The target was the SUMO protein smt3 from Cladophialophora.

Target sequence: MDDTPAHPDGEGAQQGDVTSRRISIVVKDGHNEVHFKVKGTTKLAKVMDRFCESQGKNPATVRFGIDGERIRPDQTPDDLDMEDGDIIEMTEEQIGGCEQ

Starting nanobody, numbered sequentially along the chain: QVQLVESGGGLVQAGGSLRLSCAASGSVSKILAAGWYRQAPGKQREVVATSYGNGNTDYADSVKGRFTISRDNDKNTVDLQMNNLKPEDTADYYCRALIRIGRYPMDEYWGQGTQVTVSS

The predicted pose of the binder on its target:
Amino acid sequence: MDDTPAHPDGEGAQQGDVTSRRISIVVKDGHNEVHFKVKGTTKLAKVMDRFCESQGKNPATVRFGIDGERIRPDQTPDDLDMEDGDIIEMTEEQIGGCEQ
Amino acid sequence: QVQLVESGGGLVQAGGSLRLSCAASGSVSKILAAGWYRQAPGKQREVVATSYGNGNTDYADSVKGRFTISRDNDKNTVDLQMNNLKPEDTADYYCRALIRIGRYPMDEYWGQGTQVTVSS
């Protein structure tokens, strides 16, 4: 039975006071960039959807990546160890036929 | 700071019209996208109309042909013209906008809502 909280004083913090970190992310499509402030636990679908909305892009015709790796909508910044200023790149379905 | 303020709601008979207006006040640098949502009692909030950043618009199937969203970027307003209203359109209507203020990150803003009641 633990109806009394832990030690009363030396630490006033409660479990309810812990929050996820917040970071700034930049999304670019080669012409435009938009900055987002999100929690490390925010699903990146939110970022992707809002970027598409702000640019008038159909989400089905684009993809998002970081460092060349495709991002899934269910991933979070914490899942990808992202930091402030990290860049997500949006690209159209097909841009060119050859790689360098 | 930015506030969205809705107006134009009220009581109207079925078949009537209302025009909702949403004004963004404060230091708005750019409205990146905007839309209208509604929530009837006991139901989830749903999108009614969206004005995308490129100027395209989209509507819920239940309101296509009856509702028109428009934006005035000079006045920072987003309006919803609602024609041929039906009792099923009764709800609280909310304005939502994606707004950038200066060099700050883009963020989402919601209004407080305006009630629309359509009587038979």
């Amino acid at each position: 039975m633990d109806d009394t909280p832990a030690h009363p004083d030396g630490e006033g913090a409660q479990q309810g006071d812990v929050t996820s970190r917040r970071i700034s992310i930049v999304v670019k499509d080669g012409h435009n960039e938009v900055h987002f402030k999100v929690k490390g636990t925010t699903k990146l679908a939110k970022v992707m959807d809002r970027f598409c909305e702000s640019q008038g892009k159909n989400p089905a015709t684009v993809r998002f990546g970081i460092d060349g790796e495709r991002i899934r909508p269910d991933q979070t910044p914490d899942d990808l160890d992202m930091e402030d200023g990290d860049i997500i790149e949006m690209t159209e379905e097909q841009i060119g036929g050859c790689e360098q | 700071q930015v506030q969205l303020v809705e107006s134009g709601g009220g009581l109207v008979q079925a078949g009537g019209s209302l025009r909702l207006s949403c004004a963004a006040s404060g230091s708005v640098s750019k409205i990146l996208a905007a839309g209208w949502y509604r929530q009837a009692p006991g139901k989830q909030r749903e999108v009614v109309a969206t004005s995308y950043g490129n100027g395209n618009t989209d509507y819920a199937d239940s309101v296509k042909g009856r509702f028109t969203i428009s934006r005035d970027n000079d006045k920072n307003t987003v309006d919803l013209q609602m024609n041929n209203l039906k009792p099923e359109d009764t709800a609280d209507y909310y304005c939502r906008a994606l707004i950038r203020i200066g060099r700050y990150p883009m963020d989402e803003y919601w209004g407080q809502g305006t009630q629309v009641t359509v009587s038979s």

All structures and binding outcomes described here were computed, and none rests on an experimental measurement.

The first variant, L98I in the binder's CDR3, was predicted to reduce affinity relative to the starting design. L98 had rested against R50 and E53 on the target's helix, whereas the isoleucine variant could not be placed reliably on the target. Branching closer to the backbone may have spoiled that fit. The starting design was kept.

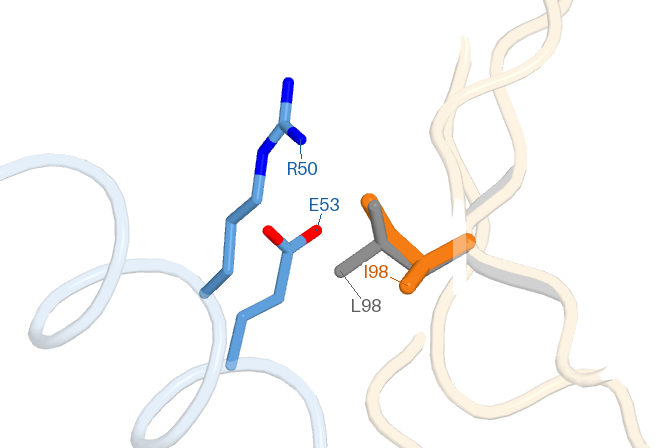
L98I in the earlier design's pose, with the old side chain gray, the new one orange and target residues R50 and E53 blue. In every panel, a dashed line is a polar contact in that particular model; only those that persist from model to model count as bonds in the text.

P105D, also in CDR3, left the nanobody a stronger predicted binder. The proline had lain against target H35, F36 and K37, while the aspartate only grazed H35. However, the binder shifted, and its neighboring Y104 gained contacts with target E33 and H35, including a backbone hydrogen bond to H35. Removing proline's constraint probably let the loop pair better with the target strand. This became the best design so far.

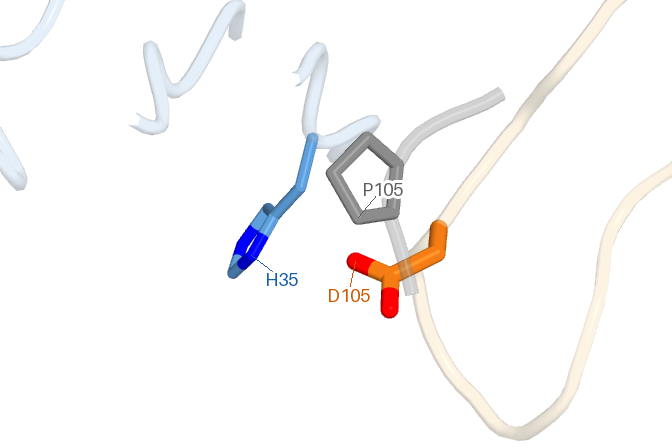
P105D beside target H35, with the old binder laid onto the new pose.

Together, Y52H in CDR2 and Y104F in CDR3 greatly destabilized the modelled complex. Y52 had touched target E53, and Y104 had lain along target E33 and H35; afterward, no dependable binding arrangement emerged. Either the smaller, more polar ring at 52 or the missing hydroxyl at 104 could have been responsible. Neither substitution was kept.

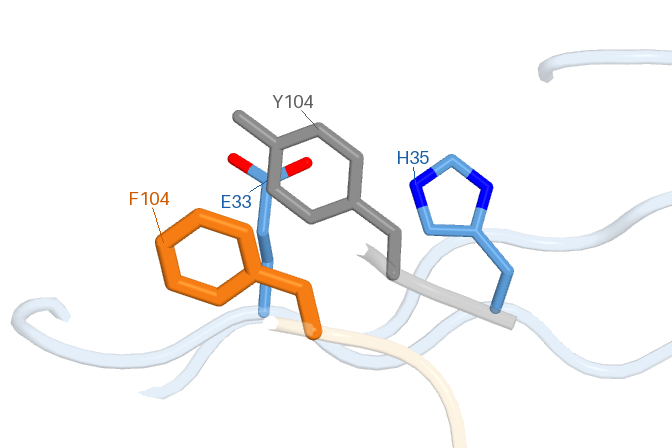
Y104F with target E33 and H35.

The M106Q variant was predicted to lower affinity sharply and was discarded. This CDR3 methionine had bridged the target's strand (V34, F36) and helix (R50, S54), while its backbone hydrogen-bonded to target H35. With glutamine, the binder's position became uncertain. A polar amide is similar in length but was probably a poor match for the greasy surface of V34 and F36.

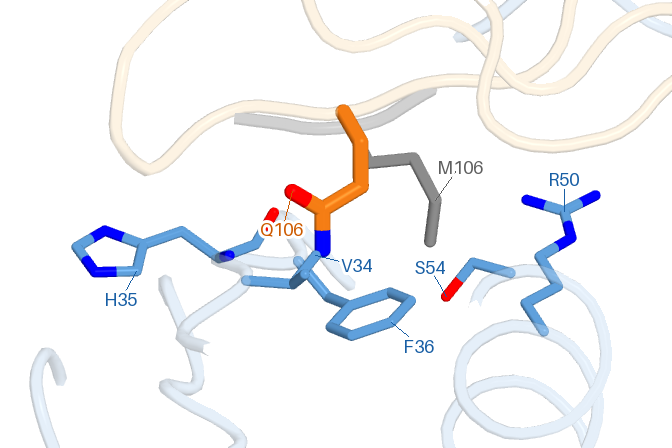
M106Q in the earlier design's pose, with target V34, H35, F36, R50 and S54.

N56A in CDR2 combined with Y104R left a much weaker predicted binder, and both were dropped. Binder N56 had made no consistent contact with the target, whereas Y104 had supplied an aromatic ring beside target E33 and H35. The variant had no well-defined placement. Loss of the ring was the likelier cause, although the pairing did not isolate it.

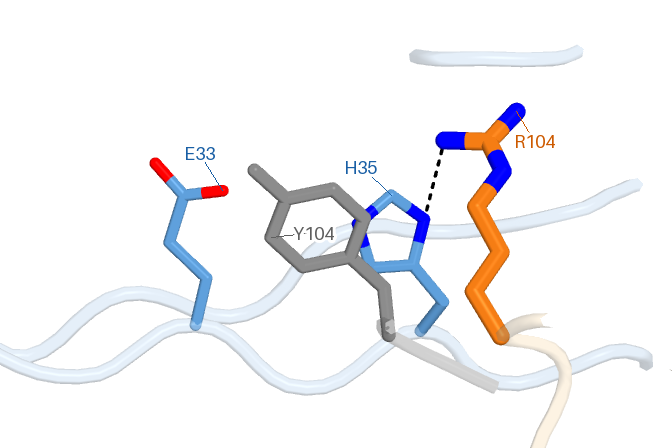
Y104R with target E33 and H35.

Y52W left the computed stability of the complex essentially unchanged. Tryptophan preserved the tyrosine's contact with target E53 and also reached G56, in the loop after the helix. The position evidently had room for a larger ring, but the added contact brought no clear benefit, and tyrosine stayed.

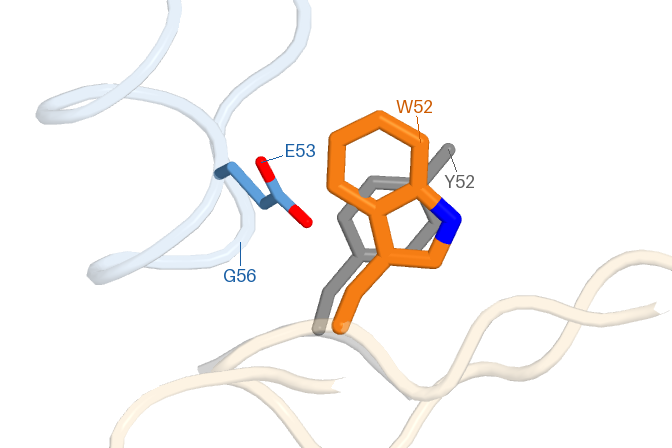
Y52W with target E53 and G56.

L32S, in CDR1, was predicted to enhance affinity. Leucine had leaned on target S54, which the serine only brushed, and elsewhere binder D107 gained a salt bridge to target R50. A smaller, polar residue may have let the loops settle more favorably around the helix, though the local contacts alone did not explain the gain. L32S joined P105D in the best design so far.

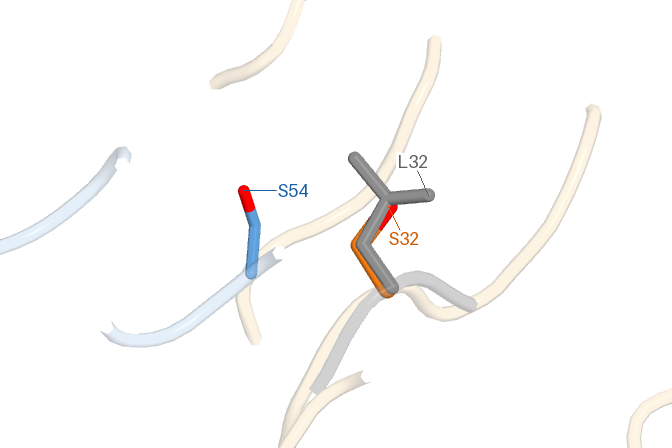
L32S with target S54.

T50S, at the base of CDR2, gave an about equally good predicted binder. The threonine had been only marginally in touch with target E53, and serine made no lasting contact. The deleted methyl group apparently contributed little, and the substitution was not adopted.

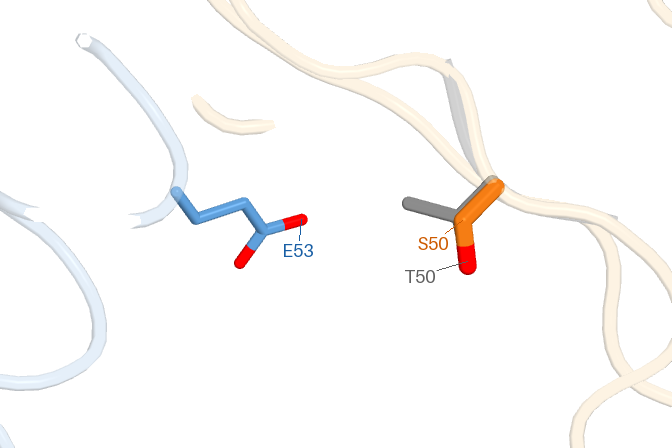
T50S with target E53.

G53A, in CDR2, severely destabilized the modelled complex and was rejected. The binder's glycine had formed a backbone-to-backbone hydrogen bond with target E53, and the alanine variant yielded no trustworthy arrangement. So close an approach may have left no room for a methyl group, or required a backbone shape that favors glycine.

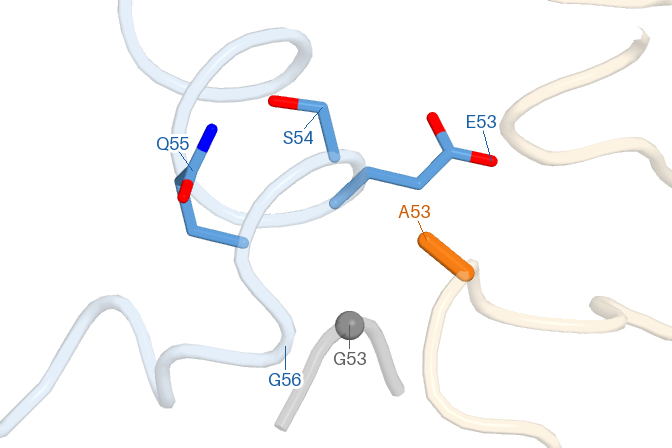
G53A with target E53, S54, Q55 and G56.

The R100G variant, in CDR3, brought a large predicted loss of affinity. Arginine had hydrogen-bonded to the backbone of target E33, and with glycine the binding mode was unresolved. Besides removing that bond, glycine would make the loop more flexible, which may have been the greater cost. Arginine was retained.

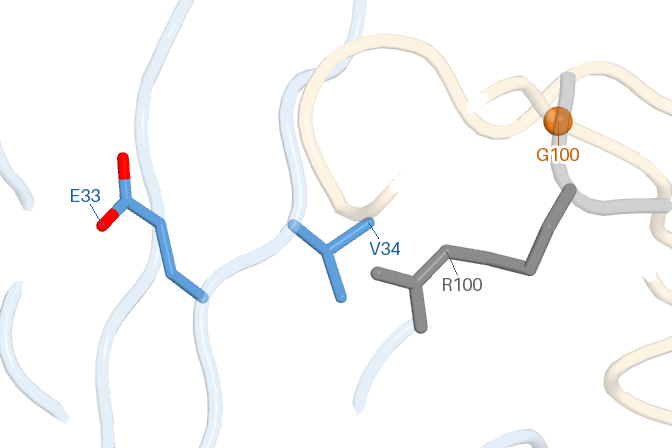
R100G in the earlier design's pose, with target E33 and V34.

D107E, in CDR3, left predicted binding about as strong as before. The aspartate's salt bridge to target R50 disappeared, and the longer glutamate found no regular partner. That bridge thus seemed dispensable here, perhaps because binder E108 also paired with R50. The best design so far was unchanged.

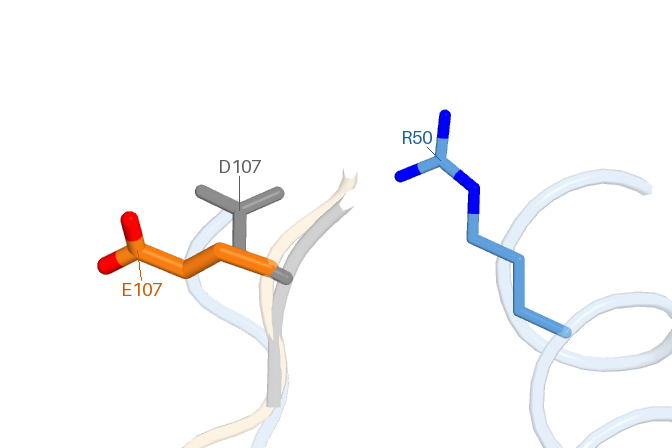
D107E with target R50.

E108L, at the next position, was computed to destabilize the complex greatly. Glutamate had both lain against target R50 and formed a salt bridge with it, and the leucine variant could not be positioned with any certainty. Leucine cannot balance the arginine's charge, which probably mattered all the more because the binder's own positive R96 sat close by. E108 stayed.

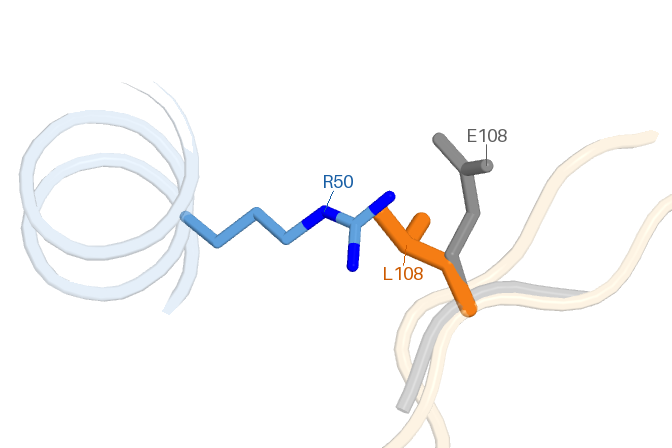
E108L in the earlier design's pose, with target R50.

Y104I was predicted to reduce affinity heavily and was set aside. The tyrosine's contacts with target E33 and H35 gave way to an ill-defined complex. Isoleucine can in principle make the same backbone hydrogen bond, so the result suggested that the flat tyrosine side chain itself helped hold the loop against the strand.

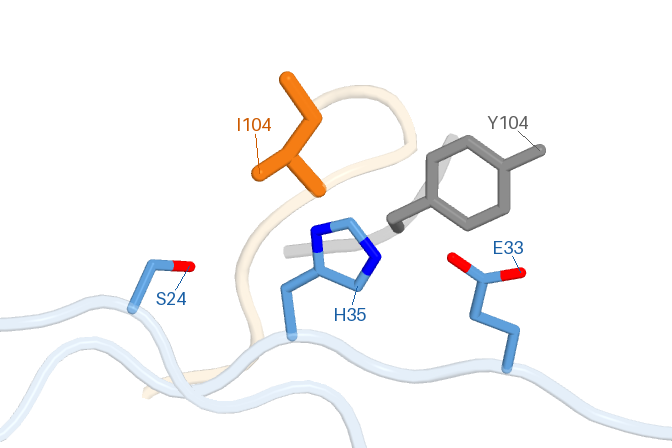
Y104I in the earlier design's pose, with target S24, E33 and H35.

Y104G left the nanobody a far weaker predicted binder and was not kept. The binder moved, the backbone hydrogen bond to target H35 was lost, and glycine merely skimmed target V34 and H35. This was consistent with the side chain supporting the backbone pairing.

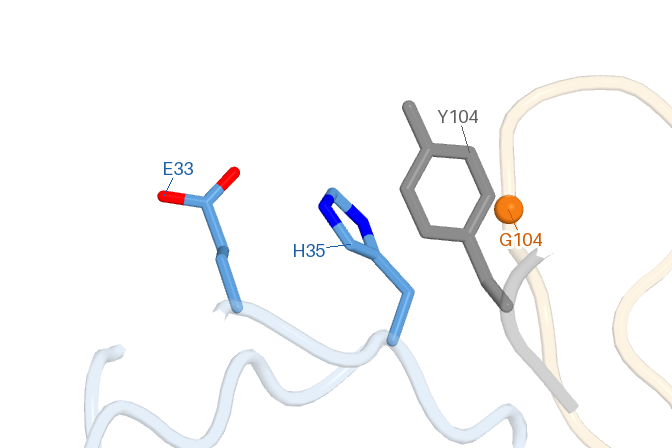
Y104G with target E33 and H35.

T50F and R100L together stabilized the modelled complex. Phenylalanine turned the threonine's glancing contact with target E53 into full packing, while leucine gave up the arginine's hydrogen bond to target E33 and made no persistent contact. The ring may have filled spare room beside the helix, but neither substitution was tested alone. The bond from position 100 was dispensable in this combination, supporting flexibility as the problem with R100G. Both substitutions entered the best design so far.

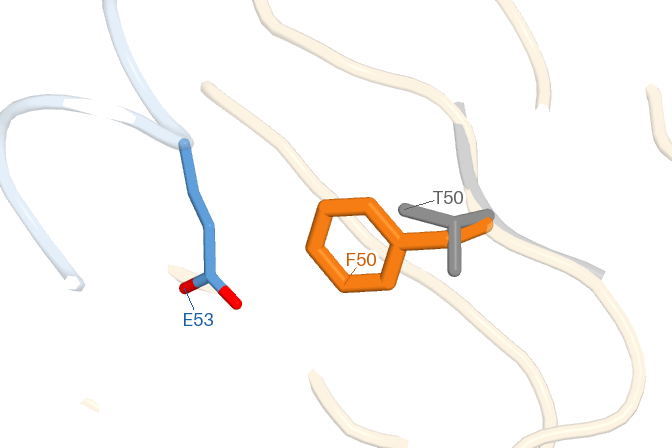
T50F with target E53.

Y104G, tried on this updated design, again caused a large drop in predicted affinity. The contact with target E33 and the backbone hydrogen bond to H35 vanished, leaving only a faint touch on H35. The newly added substitutions did not compensate, and tyrosine was retained.

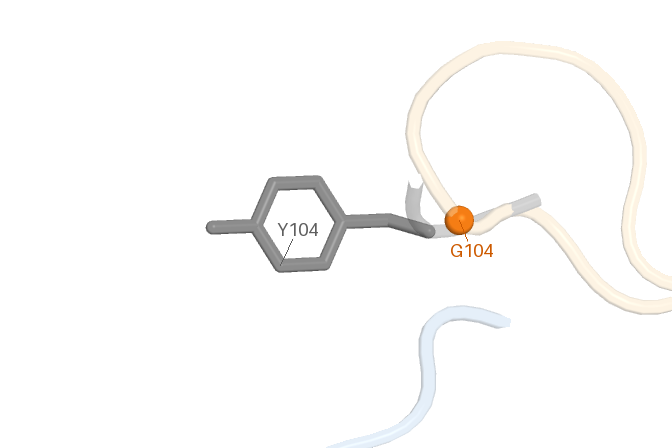
Y104G with the old binder laid onto the new pose, where no target residue is close enough to be drawn.

S32G gave a binder of about the same predicted strength. Like serine, glycine made only slight contact with target S54, and binder L98 lost its contact with target E53 without evident cost. Either small residue seemed acceptable at this CDR1 position, and serine stayed.

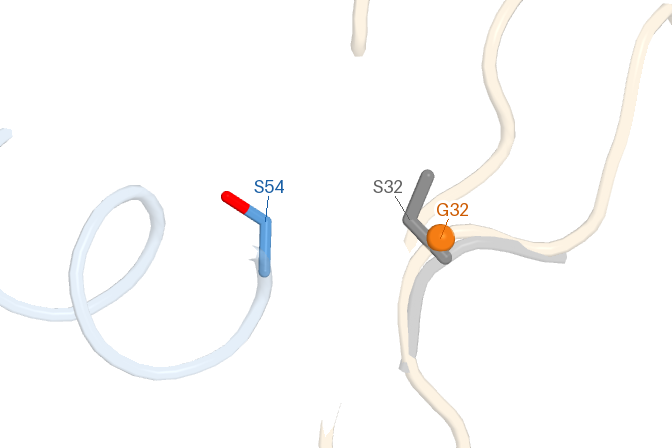
S32G with target S54.

M106T strongly destabilized the computed complex and was discarded. Threonine kept the contacts with target V34 and F36 and the backbone hydrogen bond to H35, but no longer reached S54. The binder shifted, and its D107 lost the salt bridge to target R50. Since D107E had tolerated losing that bridge, the likelier cause was the absence of a long, nonpolar side chain spanning strand and helix, in agreement with M106Q.

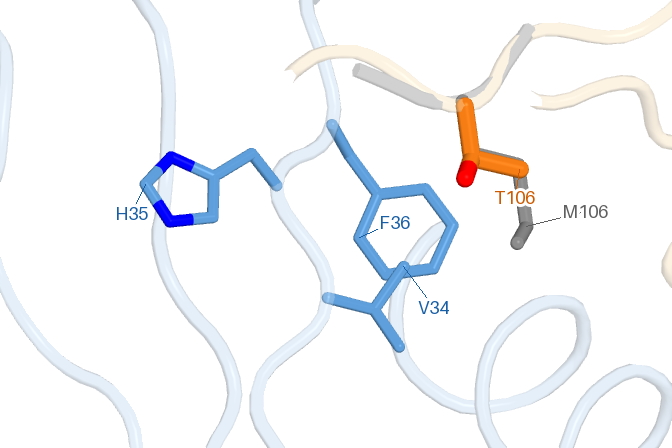
M106T with target V34, H35 and F36, the old binder laid onto the new pose.

The best design overall carried L32S, T50F, R100L and P105D. It was predicted to bind far better than the starting nanobody, with a confidently modelled interface.

Final sequence: QVQLVESGGGLVQAGGSLRLSCAASGSVSKISAAGWYRQAPGKQREVVAFSYGNGNTDYADSVKGRFTISRDNDKNTVDLQMNNLKPEDTADYYCRALILIGRYDMDEYWGQGTQVTVSS

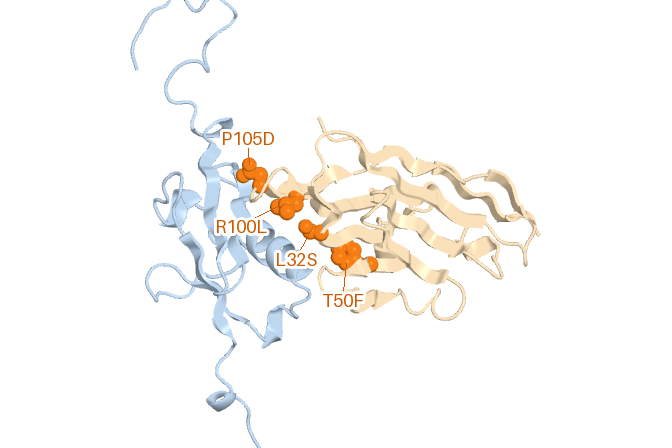
The final complex, with the target pale blue, the binder pale orange and the side chains that differ from the start as orange spheres.

The predictions favored a binder that gripped both the target's E33–F36 strand and the helix bearing R50, E53 and S54. On the strand, they favored tyrosine at binder position 104 and the long, nonpolar methionine at 106, each hydrogen-bonded through its backbone to target H35, with aspartate rather than proline between them. Target R50 called for an acidic partner at 108, while the second salt bridge from 107 was optional. Target E53 was paired with binder R96 and surrounded by A33, F50, Y52 and L98, with either tyrosine or tryptophan acceptable at 52. Glycine was favored at binder position 53 for the close backbone approach, next to N54, which hydrogen-bonded to target G56, and a small residue was preferred at 32. The predictions argued against isoleucine at 98, glycine at 100, replacing the tyrosine at 104, a polar or short residue at 106, removing the charge at 108, and adding even a methyl group at 53.